The target is a bacterial DUF2947 family protein.

Target sequence: MMTSIHDRLTTIPMDDFALKWRFTDPKYDVLPADHLAQIQPLDDQSASAIWRFISDTDLHRDFPFKDHFFRSVESLSIGDSHGNEDEDARIRKWLYRCAIPFQQTVILSWQPTWAVITNWKLLVKYWTSFYYPISDDLTVVDESLDWSVLFFHEHEIYFGTNHPRKAT

Starting minibinder: MLERYRDIIEEAENASESDPAVFAAELLIRALLRQREPRLALEIAERQAERYPERFASLLAEARERVAEEER

Modelled complex:
């Protein structure tokens, strides 16, 4: 079977990551050590390779995703977040309802320079540390490429998926 | 067409097997299989498997099966 994603991409220590302040500075958030250990920043070459894939496949050619890349696309507008627990929890619940397995390894790319590997649980739990609505465009994929999330700098989140969606 | 993906393909071919550029080529093949482009995925997988036979063996087999399914 396939080798681990960590055999195919190169990680760097959190201390060397340009965006470490998002997870380690008390002014923003300080994650527990056991959660920090599950966020693994990529080196420049690995981050570039992920961005090359995203840009060359034109994943975002048609906004938010290339037409017909996914069977369905859902979106959510973000209001006053990042300090409003009701709004932050509302977004967290919406991400949870995307139904991605919590243990799923995910790749996060802030084009073109920075990327990390983590799991879906931590992305859902700490989404406010990974994405600031006014400044970031953050693409999330996994190895299956059956789904993707785009956190967009205009206060919108988009979920594209080939998986069946359940009625509520 | 293959021309559209030339940079990914060539970067993977000129890299060492453990280089992240090869992982980008793996993702490209998988994306094409998800997009119901199995003949293009096969063409790329055949090219990559010439250089990295063991690494691309599983993707190559998958692409071949998908083309066979479409021809039935």
């Amino acid at each position: 079977m396939m080798t681990s994603i960590h055999d195919r991409l190169t990680t760097i220590p959190m201390d060397d990551f340009a965006l470490k302040w998002r997870f380690t500075d008390p002014k923003y958030d300080v994650l527990p050590a056991d959660h920090l250990a599950q966020i693994q920043p990529l080196d420049d070459q690995s981050a570039s390779a992920i961005w090359r894939f995203i840009s060359d496949t034109d994943l975002h050619r048609d906004f938010p995703f290339k037409d017909h890349f996914f069977r369905s696309v859902e979106s959510l507008s973000i209001g006053d977040s990042h300090g409003n627990e009701d709004e932050d929890a509302r977004i967290r619940k919406w991400l949870y309802r995307c139904a991605i397995p919590f243990q799923q390894t995910v790749i996060l790319s802030w084009q073109p320079t920075w990327a990390v590997i983590t799991n879906w649980k931590l992305l859902v739990k700490y989404w406010t540390s990974f994405y600031y609505p006014i400044s970031d465009d953050l693409t999330v994929v996994d190895e299956s490429l059956d789904w993707s999330v785009l956190f967009f700098h205009e206060h919108e989140i988009y979920f594209g998926t080939n998986h069946p969606r359940k009625a509520t | 067409m293959l021309e559209r993906y030339r940079d990914i393909i060539e970067e993977a071919e000129n890299a060492s097997e453990s280089d992240p550029a090869v992982f980008a080529a793996e993702l490209l093949i998988r994306a094409l299989l998800r997009q119901r482009e199995p003949r293009l995925a096969l063409e790329i997988a055949e090219r990559q498997a010439e250089r990295y036979p063991e690494r691309f063996a599983s993707l190559l087999a998958e692409a071949r099966e998908r083309v066979a399914e479409e021809e039935r």

All structures and binding effects described here come from computer prediction, not laboratory measurement.

The starting design is the incumbent, the best so far, until a mutant beats it. In its second helix, E26 forms a salt bridge with target R8, and L28 grazes target F53 and T57. Would E26D/L28M be predicted to lose grip? Yes, its modelled grip loosens sharply, and it has no reliable placement. The shorter aspartate may fall short of R8, though methionine could also contribute.

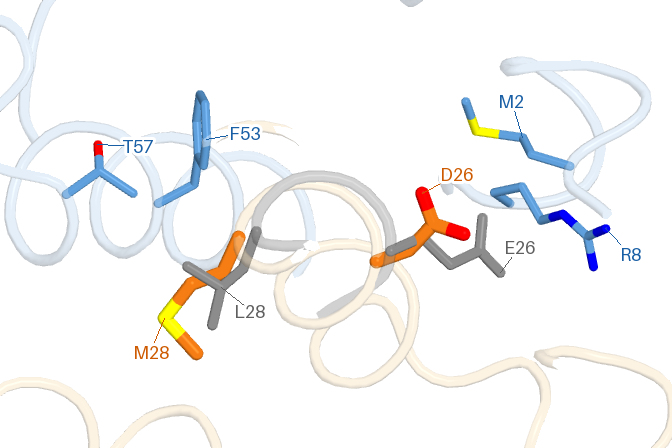
E26D and L28M near target M2, R8, F53 and T57, with old side chains gray, new ones orange and target residues blue. Only one of the repeated predictions is pictured each time, with dashes for its possible hydrogen bonds; the text follows the consensus of the predictions, so the two can differ.

Binder E11, in the first helix, pairs with target R52, while R34, in the second, pairs with target D146 and hydrogen-bonds to the S144 backbone. Does E11D/R34E weaken predicted binding? Yes, greatly, leaving the binding mode uncertain. Charge reversal beside D146 plausibly turns attraction into repulsion.

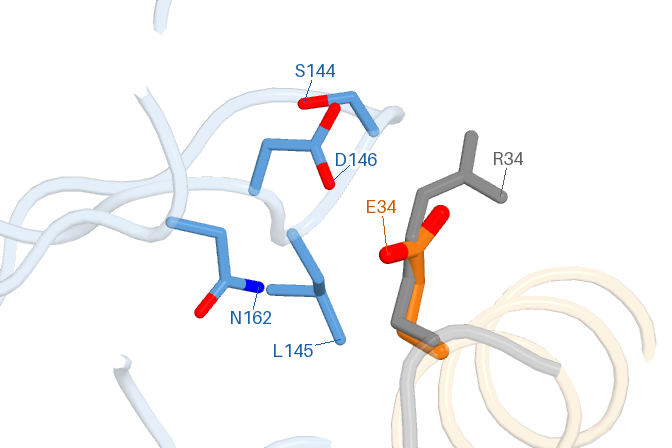
R34E beside target S144, L145, D146 and N162.

Binder Q35, in the second helix, rests on target F69, and E26 pairs with target R8. What does E26D/Q35L do to the modelled interaction? It loosens it greatly. L35 reaches target K66 as well as F69, but D26 only brushes R8. The binder also loses links from D7 to target R52, P20 to target Q45, and R30 to the target's E143 backbone. The extra nonpolar contact seems poor compensation.

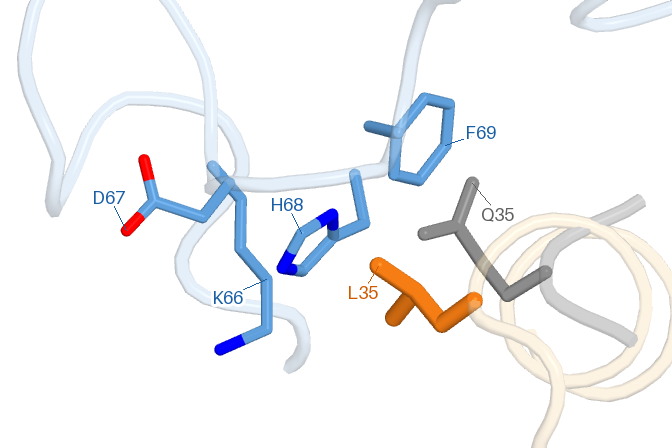
Q35L near target K66, D67, H68 and F69.

E26M/R34K replaces the binder's salt-bridge partners for target R8 and D146. Is it fair to claim a better predicted binder? No, it fares far worse and finds no dependable position. Methionine has no charge, and lysine, though positive, may not reproduce arginine's hydrogen bonds.

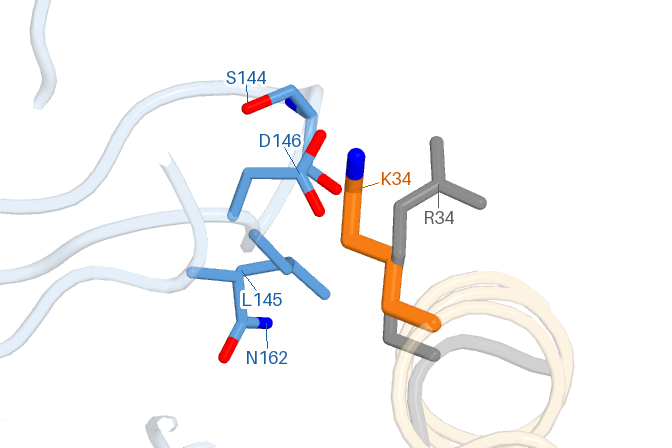
R34K, overlaid on the incumbent's pose, with target S144, L145, D146 and N162.

Binder F23, in the second helix, nestles among target I5, R8, L9, I50, I107 and E143, whereas L28 only skims target F53 and T57. Would F23S/L28A be expected to lose grip? Yes, the predicted loss is large, with no trustworthy docking. A small, polar serine probably leaves that mostly hydrophobic pocket empty.

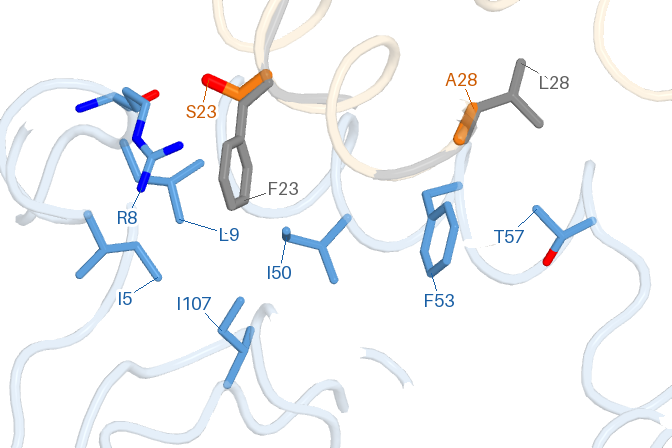
F23S and L28A, overlaid on the incumbent's pose, with target I5, R8, L9, I50, F53, T57 and I107.

Binder D7, in the first helix, pairs with target R52, as E26 does with target R8. Does D7N/E26R weaken computed binding? Yes, severely, and the complex becomes uncertain. Both acids are gone, and the new arginine would probably repel R8.

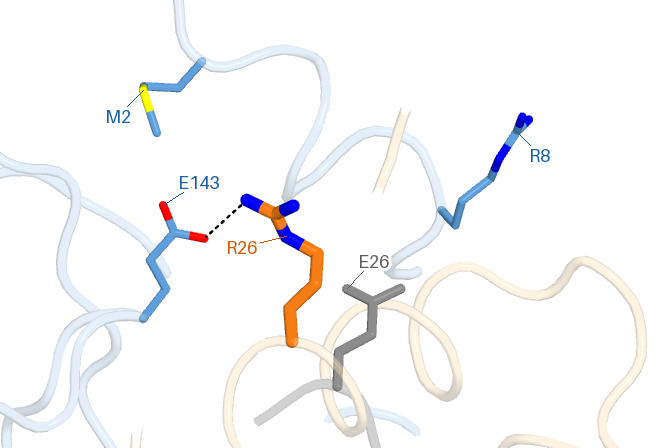
E26R near target M2, R8 and E143.

In the binder's first helix, Y5 lies against target D56; in its second, R30 touches target S144 and hydrogen-bonds to the E143 backbone. How does Y5H/R30I affect the predicted interaction? It loosens it. The binder sits differently, with H5 making no lasting contact and I30 meeting target T3, S4, I5 and R8. Isoleucine's side chain cannot hydrogen-bond, which may encourage the move.

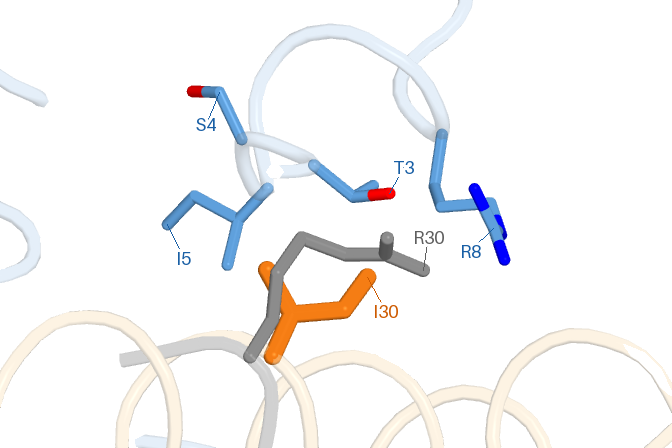
R30I with target T3, S4, I5 and R8, the incumbent overlaid on the mutant's pose.

F23A/R30W changes the binder's ring in the pocket around target I50 and its arginine at the E143 backbone. Suppose someone claims it is the better binder: do the predictions agree? No, it does far worse, without a credible placement. Alanine likely leaves a cavity, and rigid tryptophan is a poor mimic of arginine.

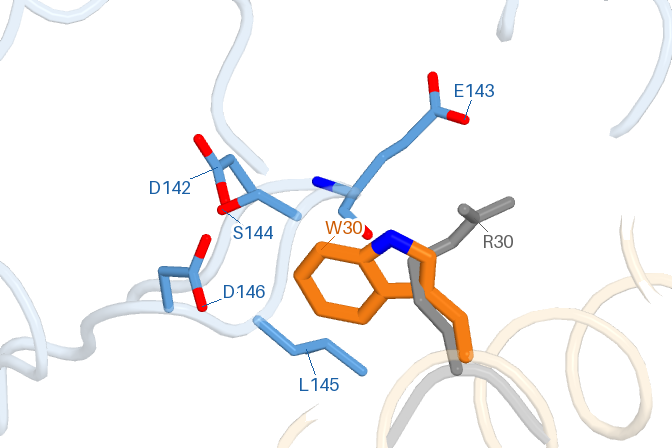
R30W, overlaid on the incumbent's pose, beside target residues D142 through D146.

Y5H/R30Y alters the binder's contacts with target D56 and with E143 and S144. Would its predicted grip slip? Yes, drastically, and its position is unresolved. Y5H also accompanied R30I, which lost less, so tyrosine appears to suit position 30 even less than isoleucine, perhaps because of its bulk.

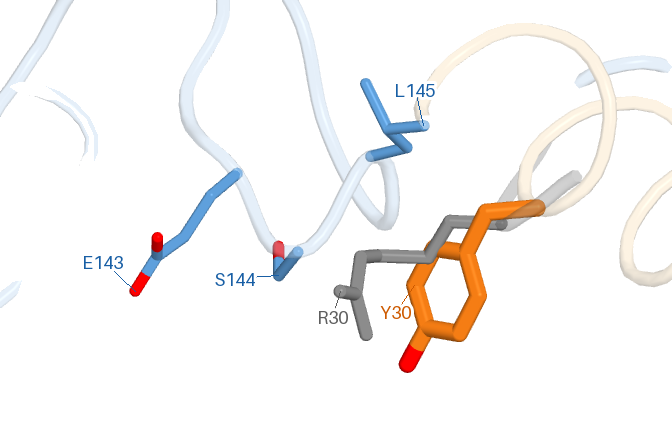
R30Y beside target E143, S144 and L145.

Binder R34 engages target S144 and D146, and neighbouring Q35 touches target F69. Does R34E/Q35R weaken modelled binding? Yes, by a wide margin, with no clear binding mode. An arginine one position along apparently cannot offset an acid facing D146, and may bring its own cost.

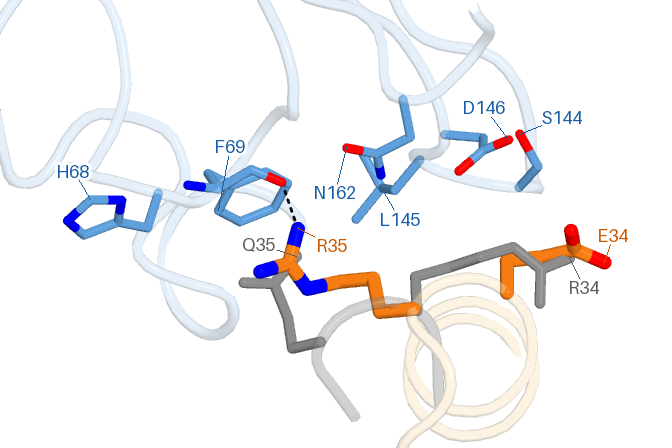
R34E and Q35R near target H68, F69, S144, L145, D146 and N162.

Binder L28 lightly touches target F53 and T57, and R30 holds the target's E143 backbone. What is L28Y/R30A predicted to do to the interaction? It loosens it markedly, and the docking is doubtful. Alanine gives up the hydrogen bond, while tyrosine may crowd its surroundings.

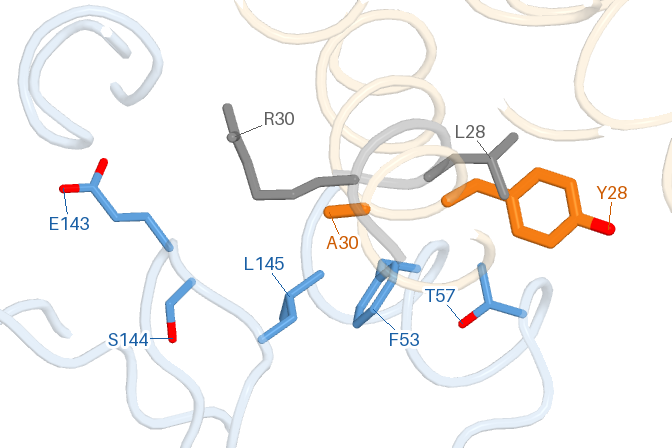
L28Y and R30A with target F53, T57, E143, S144 and L145.

Along the binder's second helix, A24 touches target A49 and A31 touches target F53. Does the claim that A24V/A31F binds better hold up? Yes, it is predicted to bind better, and it becomes the incumbent. V24 stays on A49, while F31 spreads across target F53, T57, K66 and F69. Binder R34 and Q35 gain contact with target F69 and K66 respectively. Fuller hydrophobic packing seems to outweigh R30 losing its hold on target E143 and S144, though neither edit is tested alone.

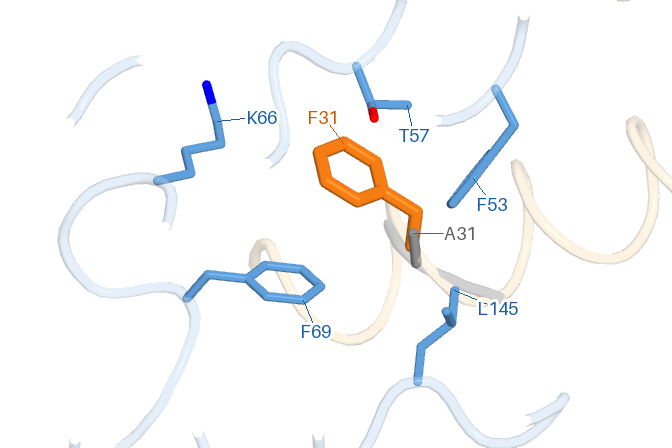
A31F among target F53, T57, K66, F69 and L145.

Binder P20, at the start of the second helix, rests on target Q45 and S46, and F31 covers the patch around target F53 and F69. Would P20A/F31R lose grip in the prediction? Yes, a great deal, and no convincing complex forms. Arginine likely brings charge into an aromatic patch beside K66, and losing proline may unsettle the helix's start.

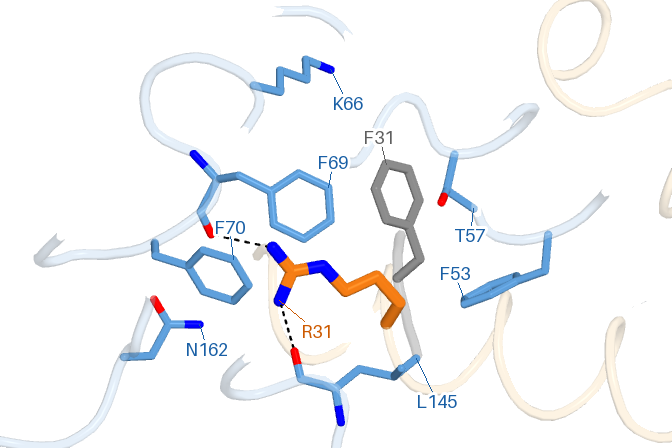
F31R among target F53, T57, K66, F69, F70, L145 and N162.

Binder R4, in the first helix, hydrogen-bonds to the target's D56 backbone and pairs with D58, but lies near the positive K66. Binder S18, in a loop, grazes target R8. Does R4E/S18A weaken predicted binding? No, it looks about the same, and the incumbent stays. E4 has no persistent contact, A18 skims target M2, D7 and R8, and binder E17 meets target M2. R4's bonds may be dispensable, or their loss may be offset.

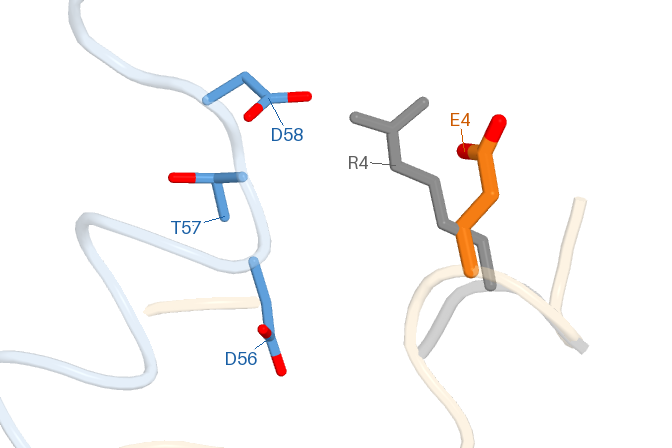
R4E near target D56, T57 and D58.

Binder P20 touches target Q45 and S46, while R55, in the fourth helix, lies against target R8 despite their like charges. What does P20F/R55P do to the computed interaction? It loosens it greatly. F20 reaches target L9, S46, A49 and I50 and forms a backbone hydrogen bond with R8, while P55 loses steady contact. However, binder F23 leaves target I50 and V24 leaves target A49. The new ring may displace them, and proline may distort the fourth helix.

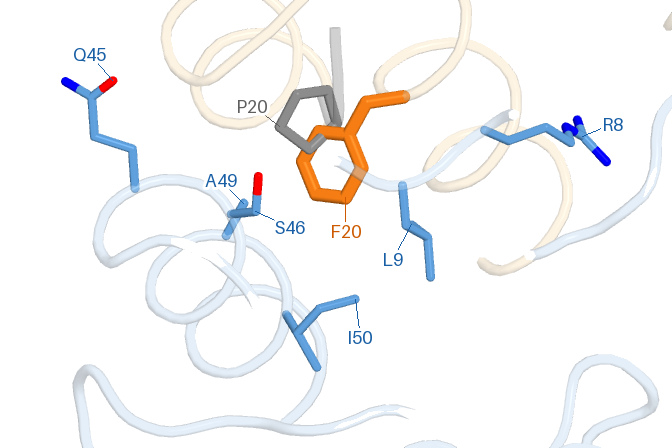
P20F among target R8, L9, Q45, S46, A49 and I50.

Binder E26 and R55 both meet target R8, one attracting it and one sharing its charge. Can E26D/R55H be called a better predicted binder? No, it is far worse. D26 merely brushes target M2, and H55 target M1 and M2; binder F23 also loses target E143, and F31 loses target K66. Any relief from repulsion seems too small to repay the lost salt bridge.

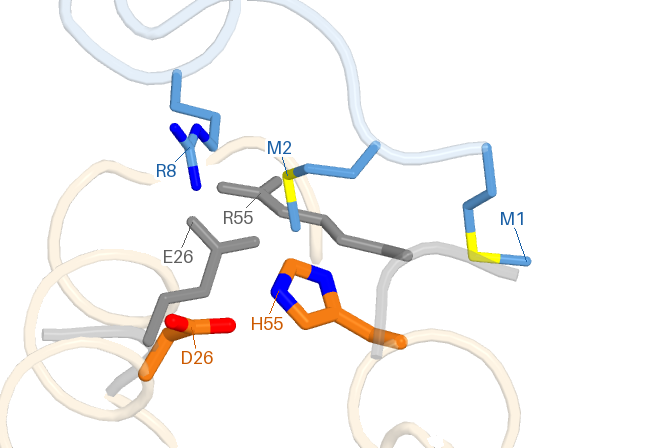
E26D and R55H near target M1, M2 and R8.

In the binder's first helix, I8 lies against target R52 and D56, and E11 pairs with R52. Would I8L/E11D be predicted to lose grip? No, its modelled grip tightens, and it takes over as incumbent. L8 keeps the same partners, while D11 only grazes R52 and binder R4 loses its salt bridge to target D58. Binder E17, P20 and R30 gain contact with target M2, A49 and S144 respectively. The contacts do not clearly explain the gain; leucine's greater liking for helices may help.

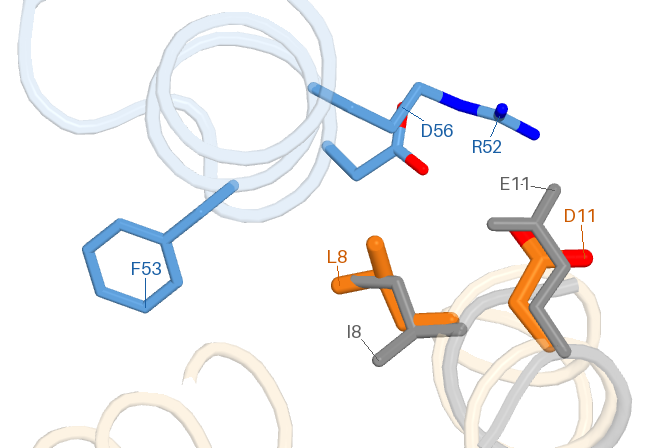
I8L and E11D beside target R52, F53 and D56.

Binder E54, in the fourth helix, touches target M1, and E26 still pairs with target R8. Does E26D/E54S weaken predicted binding? Yes, substantially. S54 makes no stable contact and D26 hardly reaches R8. Binder R4 regains target D58, but R30 loses a salt bridge to target E143. Every mutant carrying E26D has fallen steeply, suggesting that length matters here as well as charge.

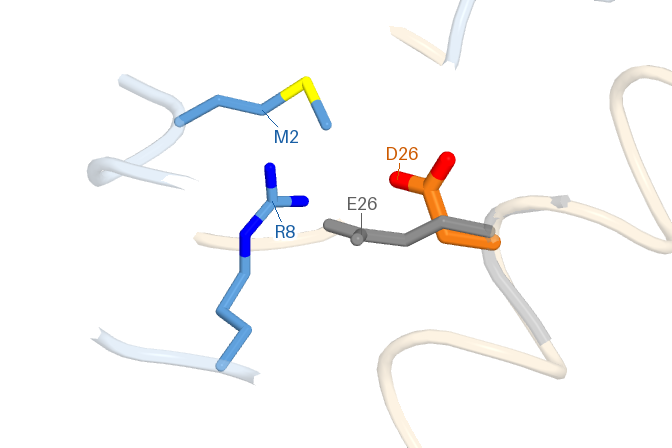
E26D near target M2 and R8.

Binder D7 now only skims target R52, while P20 sits against target Q45, S46 and A49. What happens to the modelled interaction with D7E/P20K? It loosens sharply, and the placement becomes unreliable. A long, charged lysine probably fits poorly where compact proline sat, although D7E may share responsibility.

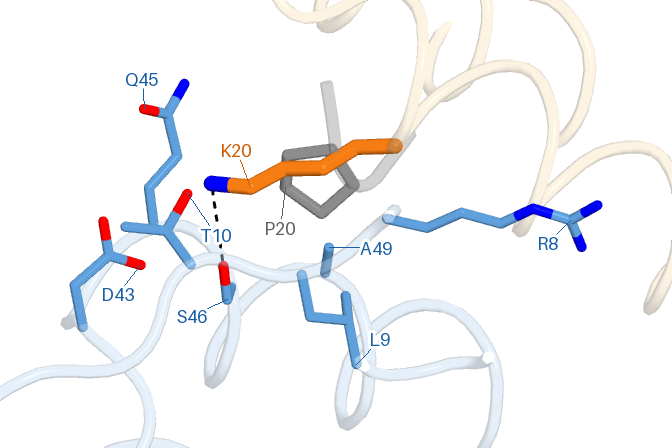
P20K near target R8, L9, T10, D43, Q45, S46 and A49.

The best design overall carries I8L/E11D/A24V/A31F. It is predicted to bind far better than the start, with a confidently modelled interface.

Final sequence: MLERYRDLIEDAENASESDPAVFVAELLIRFLLRQREPRLALEIAERQAERYPERFASLLAEARERVAEEER

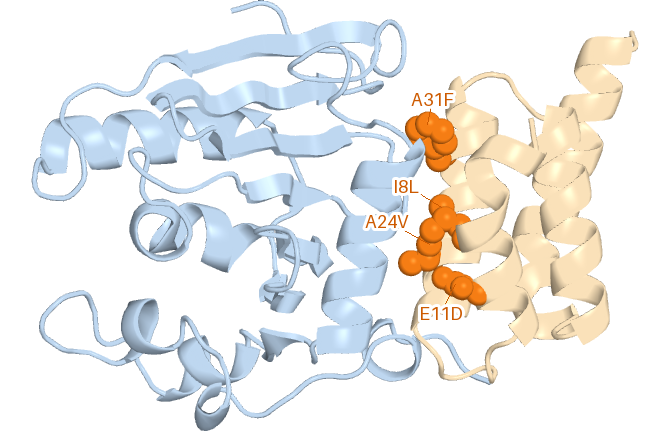
The final complex, with the target pale blue, the binder pale orange and side chains that differ from the start as orange spheres.

The predictions favor a binder whose second helix carries the interface, although paired edits make each position's role an inference. Its hydrophobic face offers F23 to the pocket of target I5, L9, I50 and I107, V24 to target A49 and F53, L27 to target F53 and L145, and F31 to the patch between target F53 and F69. Compact P20 suits the start of that helix.

Around this core, the predictions favor a full-length glutamate at binder position 26 for target R8, and arginines at 30 and 34 for the target's E143 to D146 loop. In the first helix, leucine at 8 accompanies a predicted gain, and the salt bridges to target R52 and D58 look expendable. Changes to avoid are shrinking F23, putting charge at 31, shortening E26 or removing its negative charge, and replacing P20, R30 or R34.